Client: A phenylalanine sits in a target loop, beside a helix bearing leucines and a tyrosine. It belongs to the site my 93-residue minibinder is meant to cover, on hydrogenase 2 maturation endopeptidase from the Bacteroidota/Chlorobiota group.

The target is: MKNNALLIIGIGNEFRSDDAAGLIAARKIRQLNLNGADVIENNGDGADLIEKWTGREKVILIDAVLSGSEPGTIHKFTAPGSIKPSELFKFSTHLFSVPQAIYLSASLGNLPKELIVYGIEASSFGPGTHISEEVEIAVNNIVNLVKKII

The starting binder is: DILLDILEKVLEKLRKFVEKNIKDDEEREEFLREIDSMERILKFVRKRFKKKAKDGEDPEKIEKQRRKVLVLVVIHLKGFLEEVLERLRKSRQ

The predicted pose of the binder on its target:
């Protein structure tokens, strides 16, 4: 059974500084109570990602990355299509997480018809519960982008 | 399904190995959570291929997808085992 509601998944770890960015974005979007959107949080567990996005037509992932770009840079990737393995390396250090889940779903044929990944460039994943100013601004920009999509 | 059965048994043995040999509670729980996630992945994969067959999808297409999926799982299992063994090597230093 297909679900036409937009699924938004915020991915991260609250205790690893900027790695909380996706979780914070999800919480801000949820507070908007947008019609036609489901919002969930994910701790980087690829099994949960696959279970949640199977059957969805459109999914937006929001996750932090540490790739050497300026903190707060927003990276955007889309799948299925021209997304390449090298483009997926920039996400989270979780063992079976976003890149592996996307590859597995593509091979299974259960990837959403449209999957958008927003990667927020982090300054640090060190221990801590505060996100940097640059990342907070990026989070707010993504929240505004999602409002326009709905 | 024979290869999926083997992979599930490998995960059972890895769980017992981690429980017995990783003494640090935080490290042990981290590895056990990864094993839990991989077990869920294998269950999902098994259910998905059963559904594809029941829905009448082309058997040749299903087998091609199965091979790709199982290769991805094996590569990930190899990396996980390497990390567990490296952690044990460091704990002996």
């Amino acid at each position: 059974m297909k679900n036409n509601a937009l699924l938004i998944i915020g991915i991260g770890n609250e205790f690893r500084s900027d790695d909380a960015a996706g979780l914070i974005a999800a919480r801000k979007i949820r507070q908007l109570n947008l019609n036609g959107a489901d919002v969930i949080e994910n701790n980087g567990d690829g099994a949960d990602l696959i279970e949640k996005w199977t059957g969805r037509e459109k999914v937006i992932l929001i996750d932090a990355v540490l790739s050497g770009s300026e903190p707060g840079t927003i990276h955007k990737f889309t799948a299925p299509g021209s997304i390449k393995p090298s483009e997926l390396f920039k996400f989270s250090t979780h063992l079976f997480s976003v890149p592996q889940a996307i590859y597995l779903s593509a091979s299974l044929g259960n990837l959403p018809k449209e999957l958008i990944v927003y990667g927020i460039e982090a300054s640090s994943f060190g221990p801590g519960t505060h996100i940097s100013e640059e990342v907070e601004i990026a989070v707010n920009n993504i929240v505004n982008l999602v409002k326009k999509i709905i | 399904d024979i290869l999926l059965d083997i992979l599930e048994k490998v995960l059972e043995k890895l769980r017992k190995f981690v429980e017995k040999n990783i003494k640090d509670d935080e490290e042990r729980e981290e590895f056990l959570r990864e094993i839990d996630s991989m077990e869920r992945i294998l269950k999902f994969v098994r259910k998905r291929f059963k559904k594809k067959a029941k829905d009448g999808e082309d058997p040749e297409k299903i087998e091609k997808q199965r091979r790709k999926v199982l290769v991805l799982v094996v590569i990930h299992l190899k990396g996980f085992l390497e990390e567990v063994l490296e952690r044990l090597r460091k704990s002996r230093q």

Consultant: That phenylalanine is the target's F96, and the binder faces the site with its second and third helices. Every structure and outcome here is computed, by comparing modelled interfaces, and none is measured. Each mutant is judged against the baseline, the best design so far.

Client: My colleague thinks V69P binds more poorly than the baseline. Is that so?

Consultant: Yes, it is predicted to. Binder V69, in the third helix, rests against target L104, S107 and L108. With proline, the model cannot place the binder reliably. Proline lacks a backbone amide hydrogen and may distort the helix.

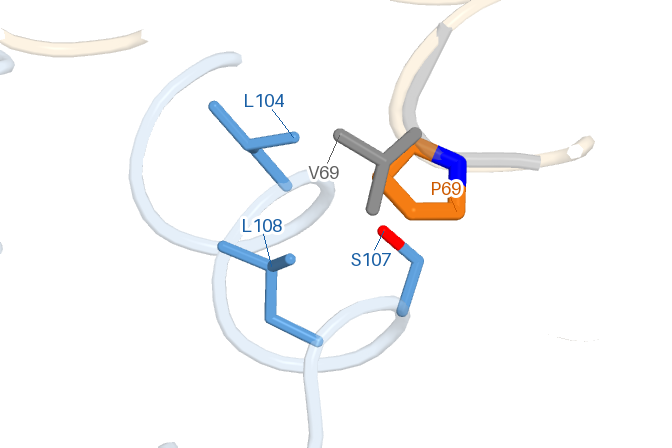
V69P beside target L104, S107 and L108, with the old side chain gray, the new one orange and target residues blue. Here and below, any dashes link polar atoms that lie close in one sampled model; the text counts only contacts that most of the models share.

Client: Hypothetically, would V69N make binding worse or better?

Consultant: Far worse, by prediction, and again no dependable binding arrangement emerges. Asparagine puts a polar amide where valine meets two target leucines. Together, these mutants suggest the position needs a nonpolar residue that tolerates a helix.

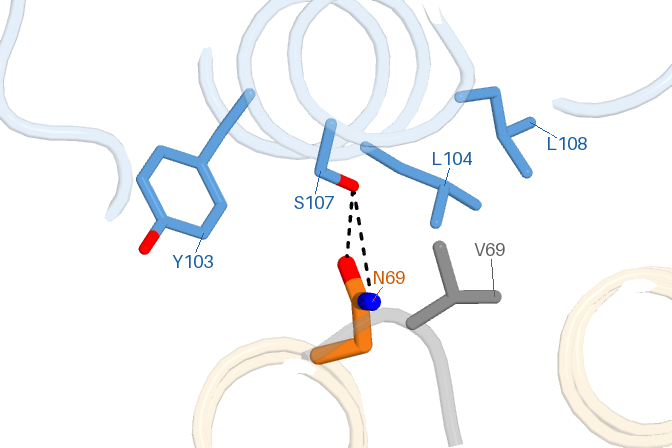
V69N with target Y103, L104, S107 and L108.

Client: Does V45L compromise recognition of the target?

Consultant: Yes, predicted recognition suffers. Binder V45, in the second helix, only grazes target L104 and L108. Leucine packs against L108 and some contacts appear elsewhere, while binder F44 loses target N110. The extra bulk may shift the fit, though the contacts don't clearly explain the decline.

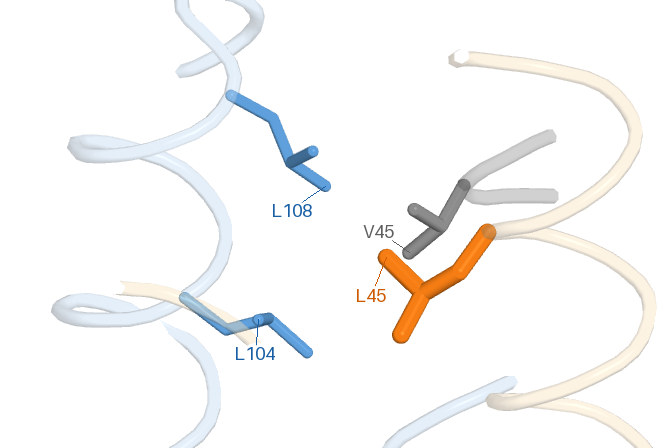
V45L with target L104 and L108.

Client: Is my colleague right to expect poorer binding from R40Y?

Consultant: Yes, far poorer in the prediction. Binder R40, in the second helix, forms a salt bridge with target D45 and lies against A47. Tyrosine leaves the binder's placement uncertain. It has no positive charge, and its rigid ring may be poorly shaped to reach the aspartate.

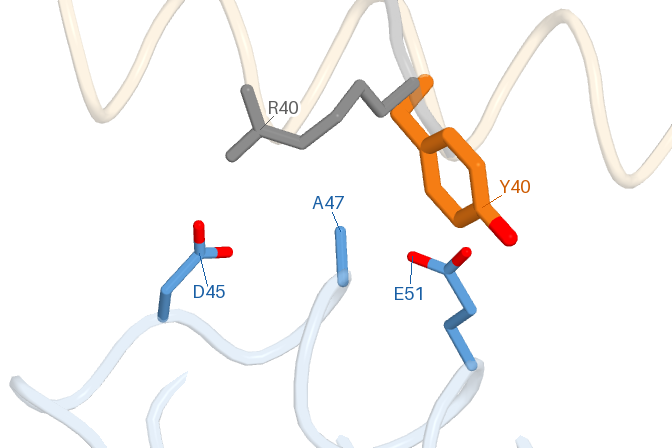
R40Y with target D45, A47 and E51.

Client: Would R40H make things worse or better?

Consultant: Neither, as modelled, so arginine stays. Histidine hydrogen-bonds to target D45 and still touches A47. Elsewhere, binder E26 and E30 gain salt bridges to target R16, while binder S37 loses its bond to D45. A well-placed polar partner may therefore suffice, although those other shifts cloud the inference.

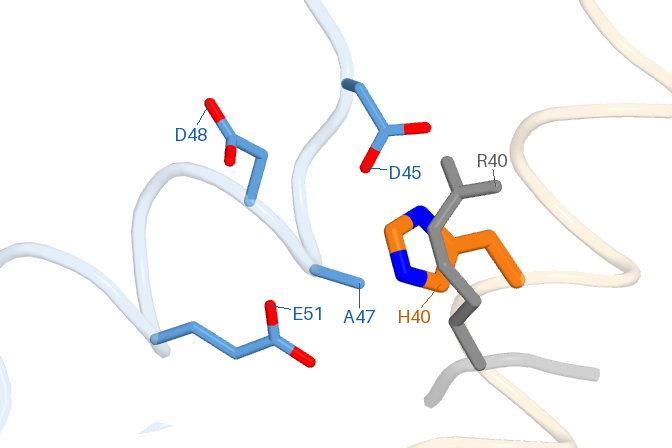
R40H with target D45, A47, D48 and E51.

Client: Does L72F compromise recognition?

Consultant: No, predicted recognition improves, and this becomes the baseline. Binder L72, in the third helix, contacts target Y103 and L104. Phenylalanine gives up L104, keeps Y103 and reaches F96 and Q100. Its broad ring probably suits the space between the two target aromatics. Binder E34 also gains a hydrogen bond to the backbone of target L95.

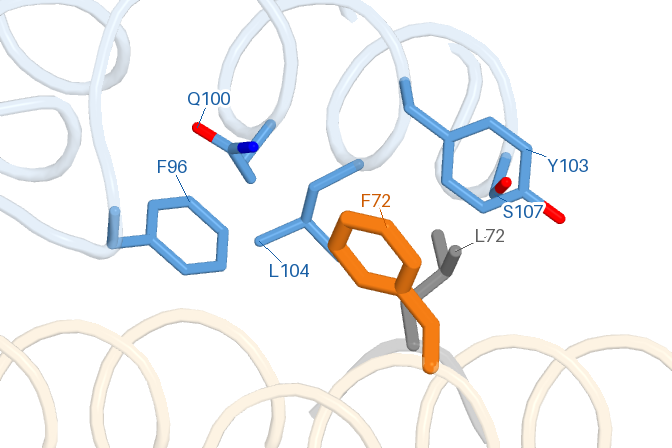
L72F with target F96, Q100, Y103, L104 and S107.

Client: My colleague expects F44I to bind less well. Does it?

Consultant: No, it is predicted to bind more strongly, and the change is carried forward. Binder F44, in the second helix, lies against target I50, L108 and N110. Isoleucine keeps I50 and trades the others for A47 and E51. The compact, branched side chain seems to sit better against that target helix.

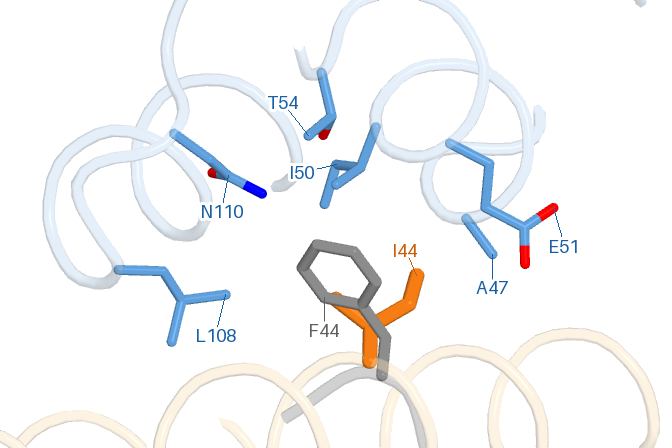
F44I with target A47, I50, E51, T54, L108 and N110.

Client: Suppose the next change is V45S. Worse or better?

Consultant: Far worse, the model says. Binder V45 brushes target L104, and serine merely brushes L108. Yet three other contacts disappear: binder E34 with target H94, binder M38 with target F96, and binder H76 with target L95. Valine may help seat the helices, which a small polar residue could do less well.

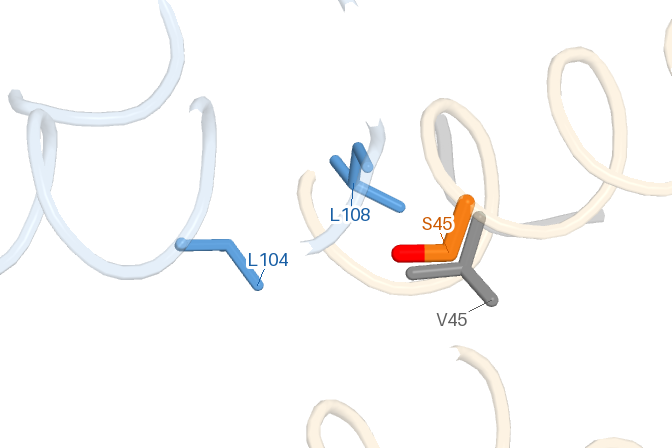
V45S with target L104 and L108.

Client: Is recognition compromised by L77M?

Consultant: No, it is essentially unaffected in the prediction, and leucine stays. Neither residue at this third-helix position makes lasting contact with the target, which probably explains why the swap matters little.

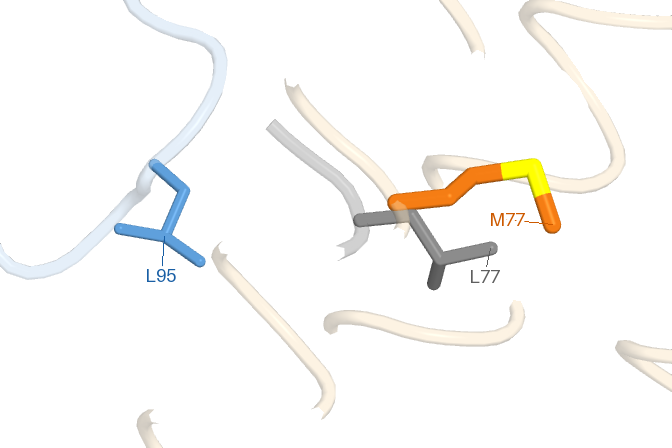
L77M with target L95.

Client: Does Q65V bind more poorly, as my colleague suspects?

Consultant: No, modelled binding is stronger, and it joins L72F and F44I in the baseline. Glutamine and valine at this third-helix position both just skim target S107. The gains lie elsewhere: binder K52 packs against target L108, and binder K68 against target Y103. Valine may help this edge settle, an indirect effect.

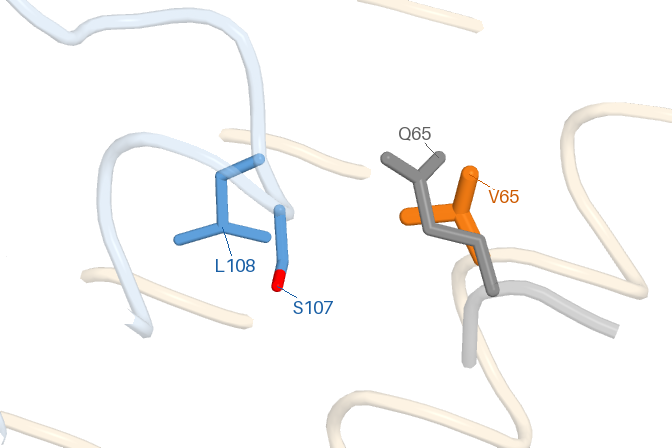
Q65V with target S107 and L108.

Client: On this baseline, would V45S be worse or better?

Consultant: Worse, as computed. Binder V45 now packs against target L104, whereas serine hardly reaches L108, and binder K68 loses target Y103. Since the larger leucine also fares worse on the starting design, both size and nonpolar character appear to matter here.

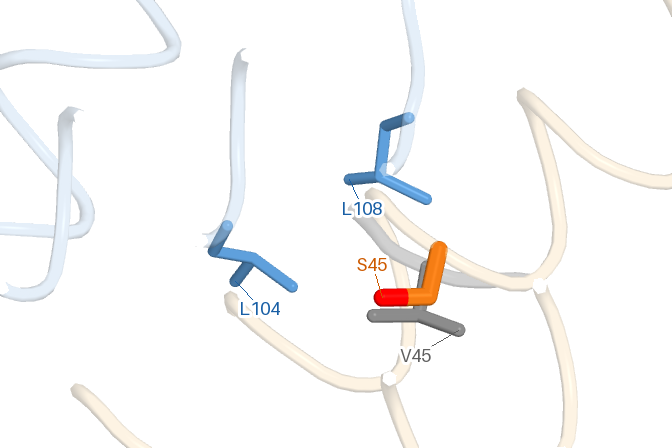
V45S on the updated baseline, with target L104 and L108.

Client: Does E30Q compromise recognition?

Consultant: No, predicted recognition is about the same, so glutamate stays. Binder E30, in the second helix, has no persistent target partner, and glutamine only grazes target T93. The charge seems unimportant here.

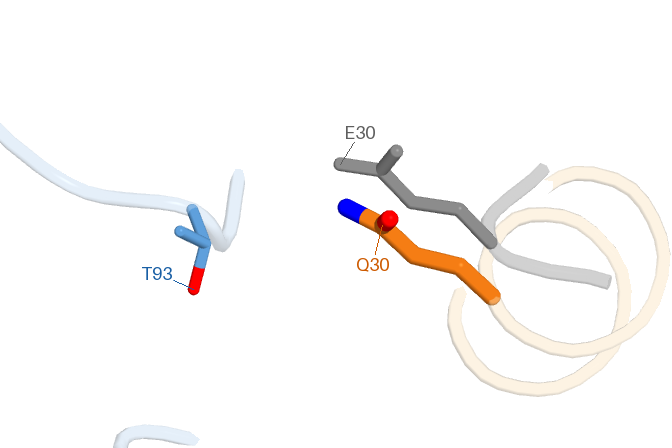
E30Q with target T93.

Client: My colleague says E83Y weakens binding. True?

Consultant: No, computed binding is comparable, and the change is not kept. Binder E83, in the third helix, lightly touches target L95, and tyrosine packs against it. Extra contact at this edge apparently adds little.

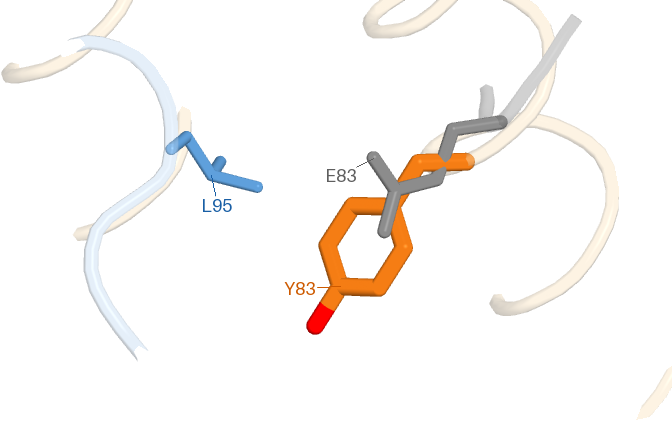
E83Y with target L95.

Client: Would K68R leave the binder worse or better?

Consultant: Neither, by prediction, so lysine remains. Binder K68, in the third helix, lies against target Y103, while arginine skims Y103 and S107. Both are long and positively charged, which may make them interchangeable here.

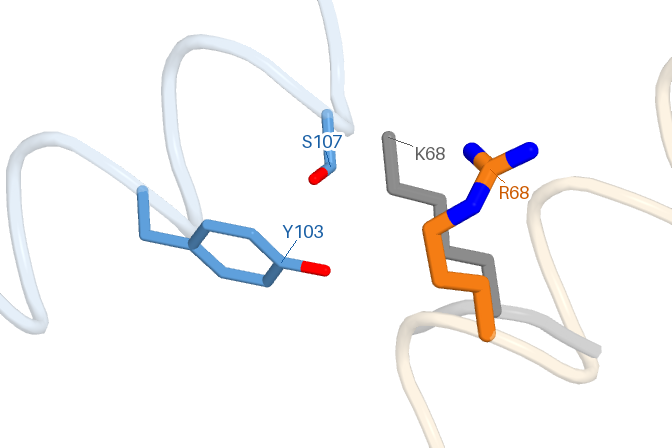
K68R with target Y103 and S107.

Client: Does V65N compromise recognition?

Consultant: Yes, predicted recognition declines, and valine stays. Binder V65 only brushes target S107. Asparagine hydrogen-bonds to that residue's backbone, but binder K68 loses target Y103. Valine outperforms both amides tried here, suggesting that nonpolar character is worth more than this bond.

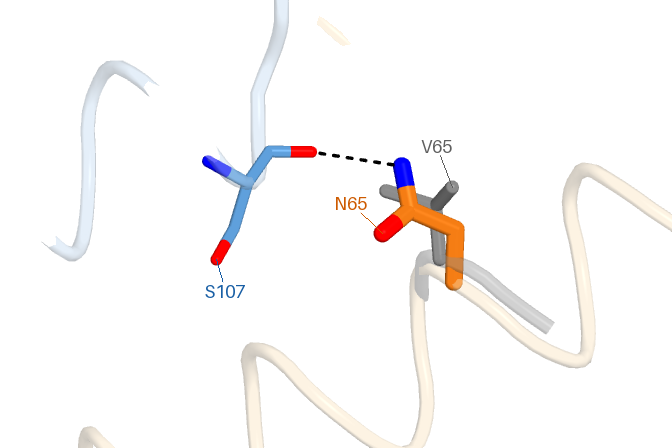
V65N with target S107.

Client: Which design comes out best overall?

Consultant: The one carrying F44I, Q65V and L72F. It is predicted to bind far better than the start, with a confidently modelled interface.

Its sequence is: DILLDILEKVLEKLRKFVEKNIKDDEEREEFLREIDSMERILKIVRKRFKKKAKDGEDPEKIEKVRRKVLVFVVIHLKGFLEEVLERLRKSRQ

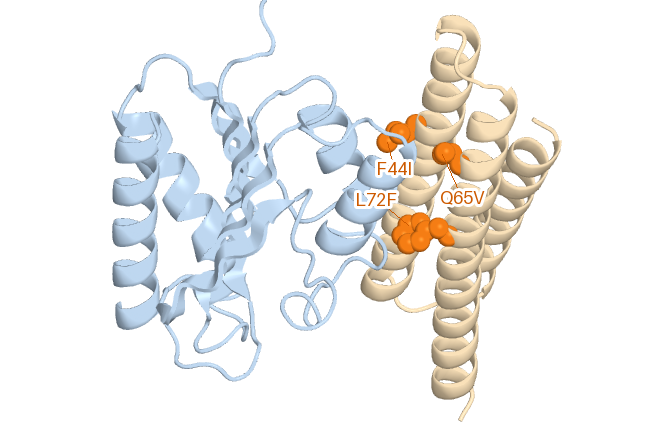
The final complex, with the target pale blue, the binder pale orange and side chains that differ from the start as orange spheres.

Client: What does this target want from a binder?

Consultant: The predictions favor a fitted nonpolar face with polar anchors around it. Binder F72 supplies an aromatic ring for target F96, Q100 and Y103, while binder I44 offers a compact side chain to target A47, I50 and E51. Valines at binder positions 45 and 69 cover the target's leucine patch, L104 and L108, with valine favored at nearby 65 too. Binder M38, I41, F49, H76 and F80 extend the packing, though none is tested by a change.

Target D45 appears to want a polar partner at binder position 40, either arginine or histidine. Further modelled hydrogen bonds join binder S37 to that aspartate, binder E34 to target H94, and binder R48 and K52 to the backbone of target L108.

On the binder, the predictions argue against proline or asparagine at 69, tyrosine at 40, serine or leucine at 45, and amides at 65. The changes tried at 30, 68, 77 and 83 make little difference, and an added contact alone does not ensure better predicted binding.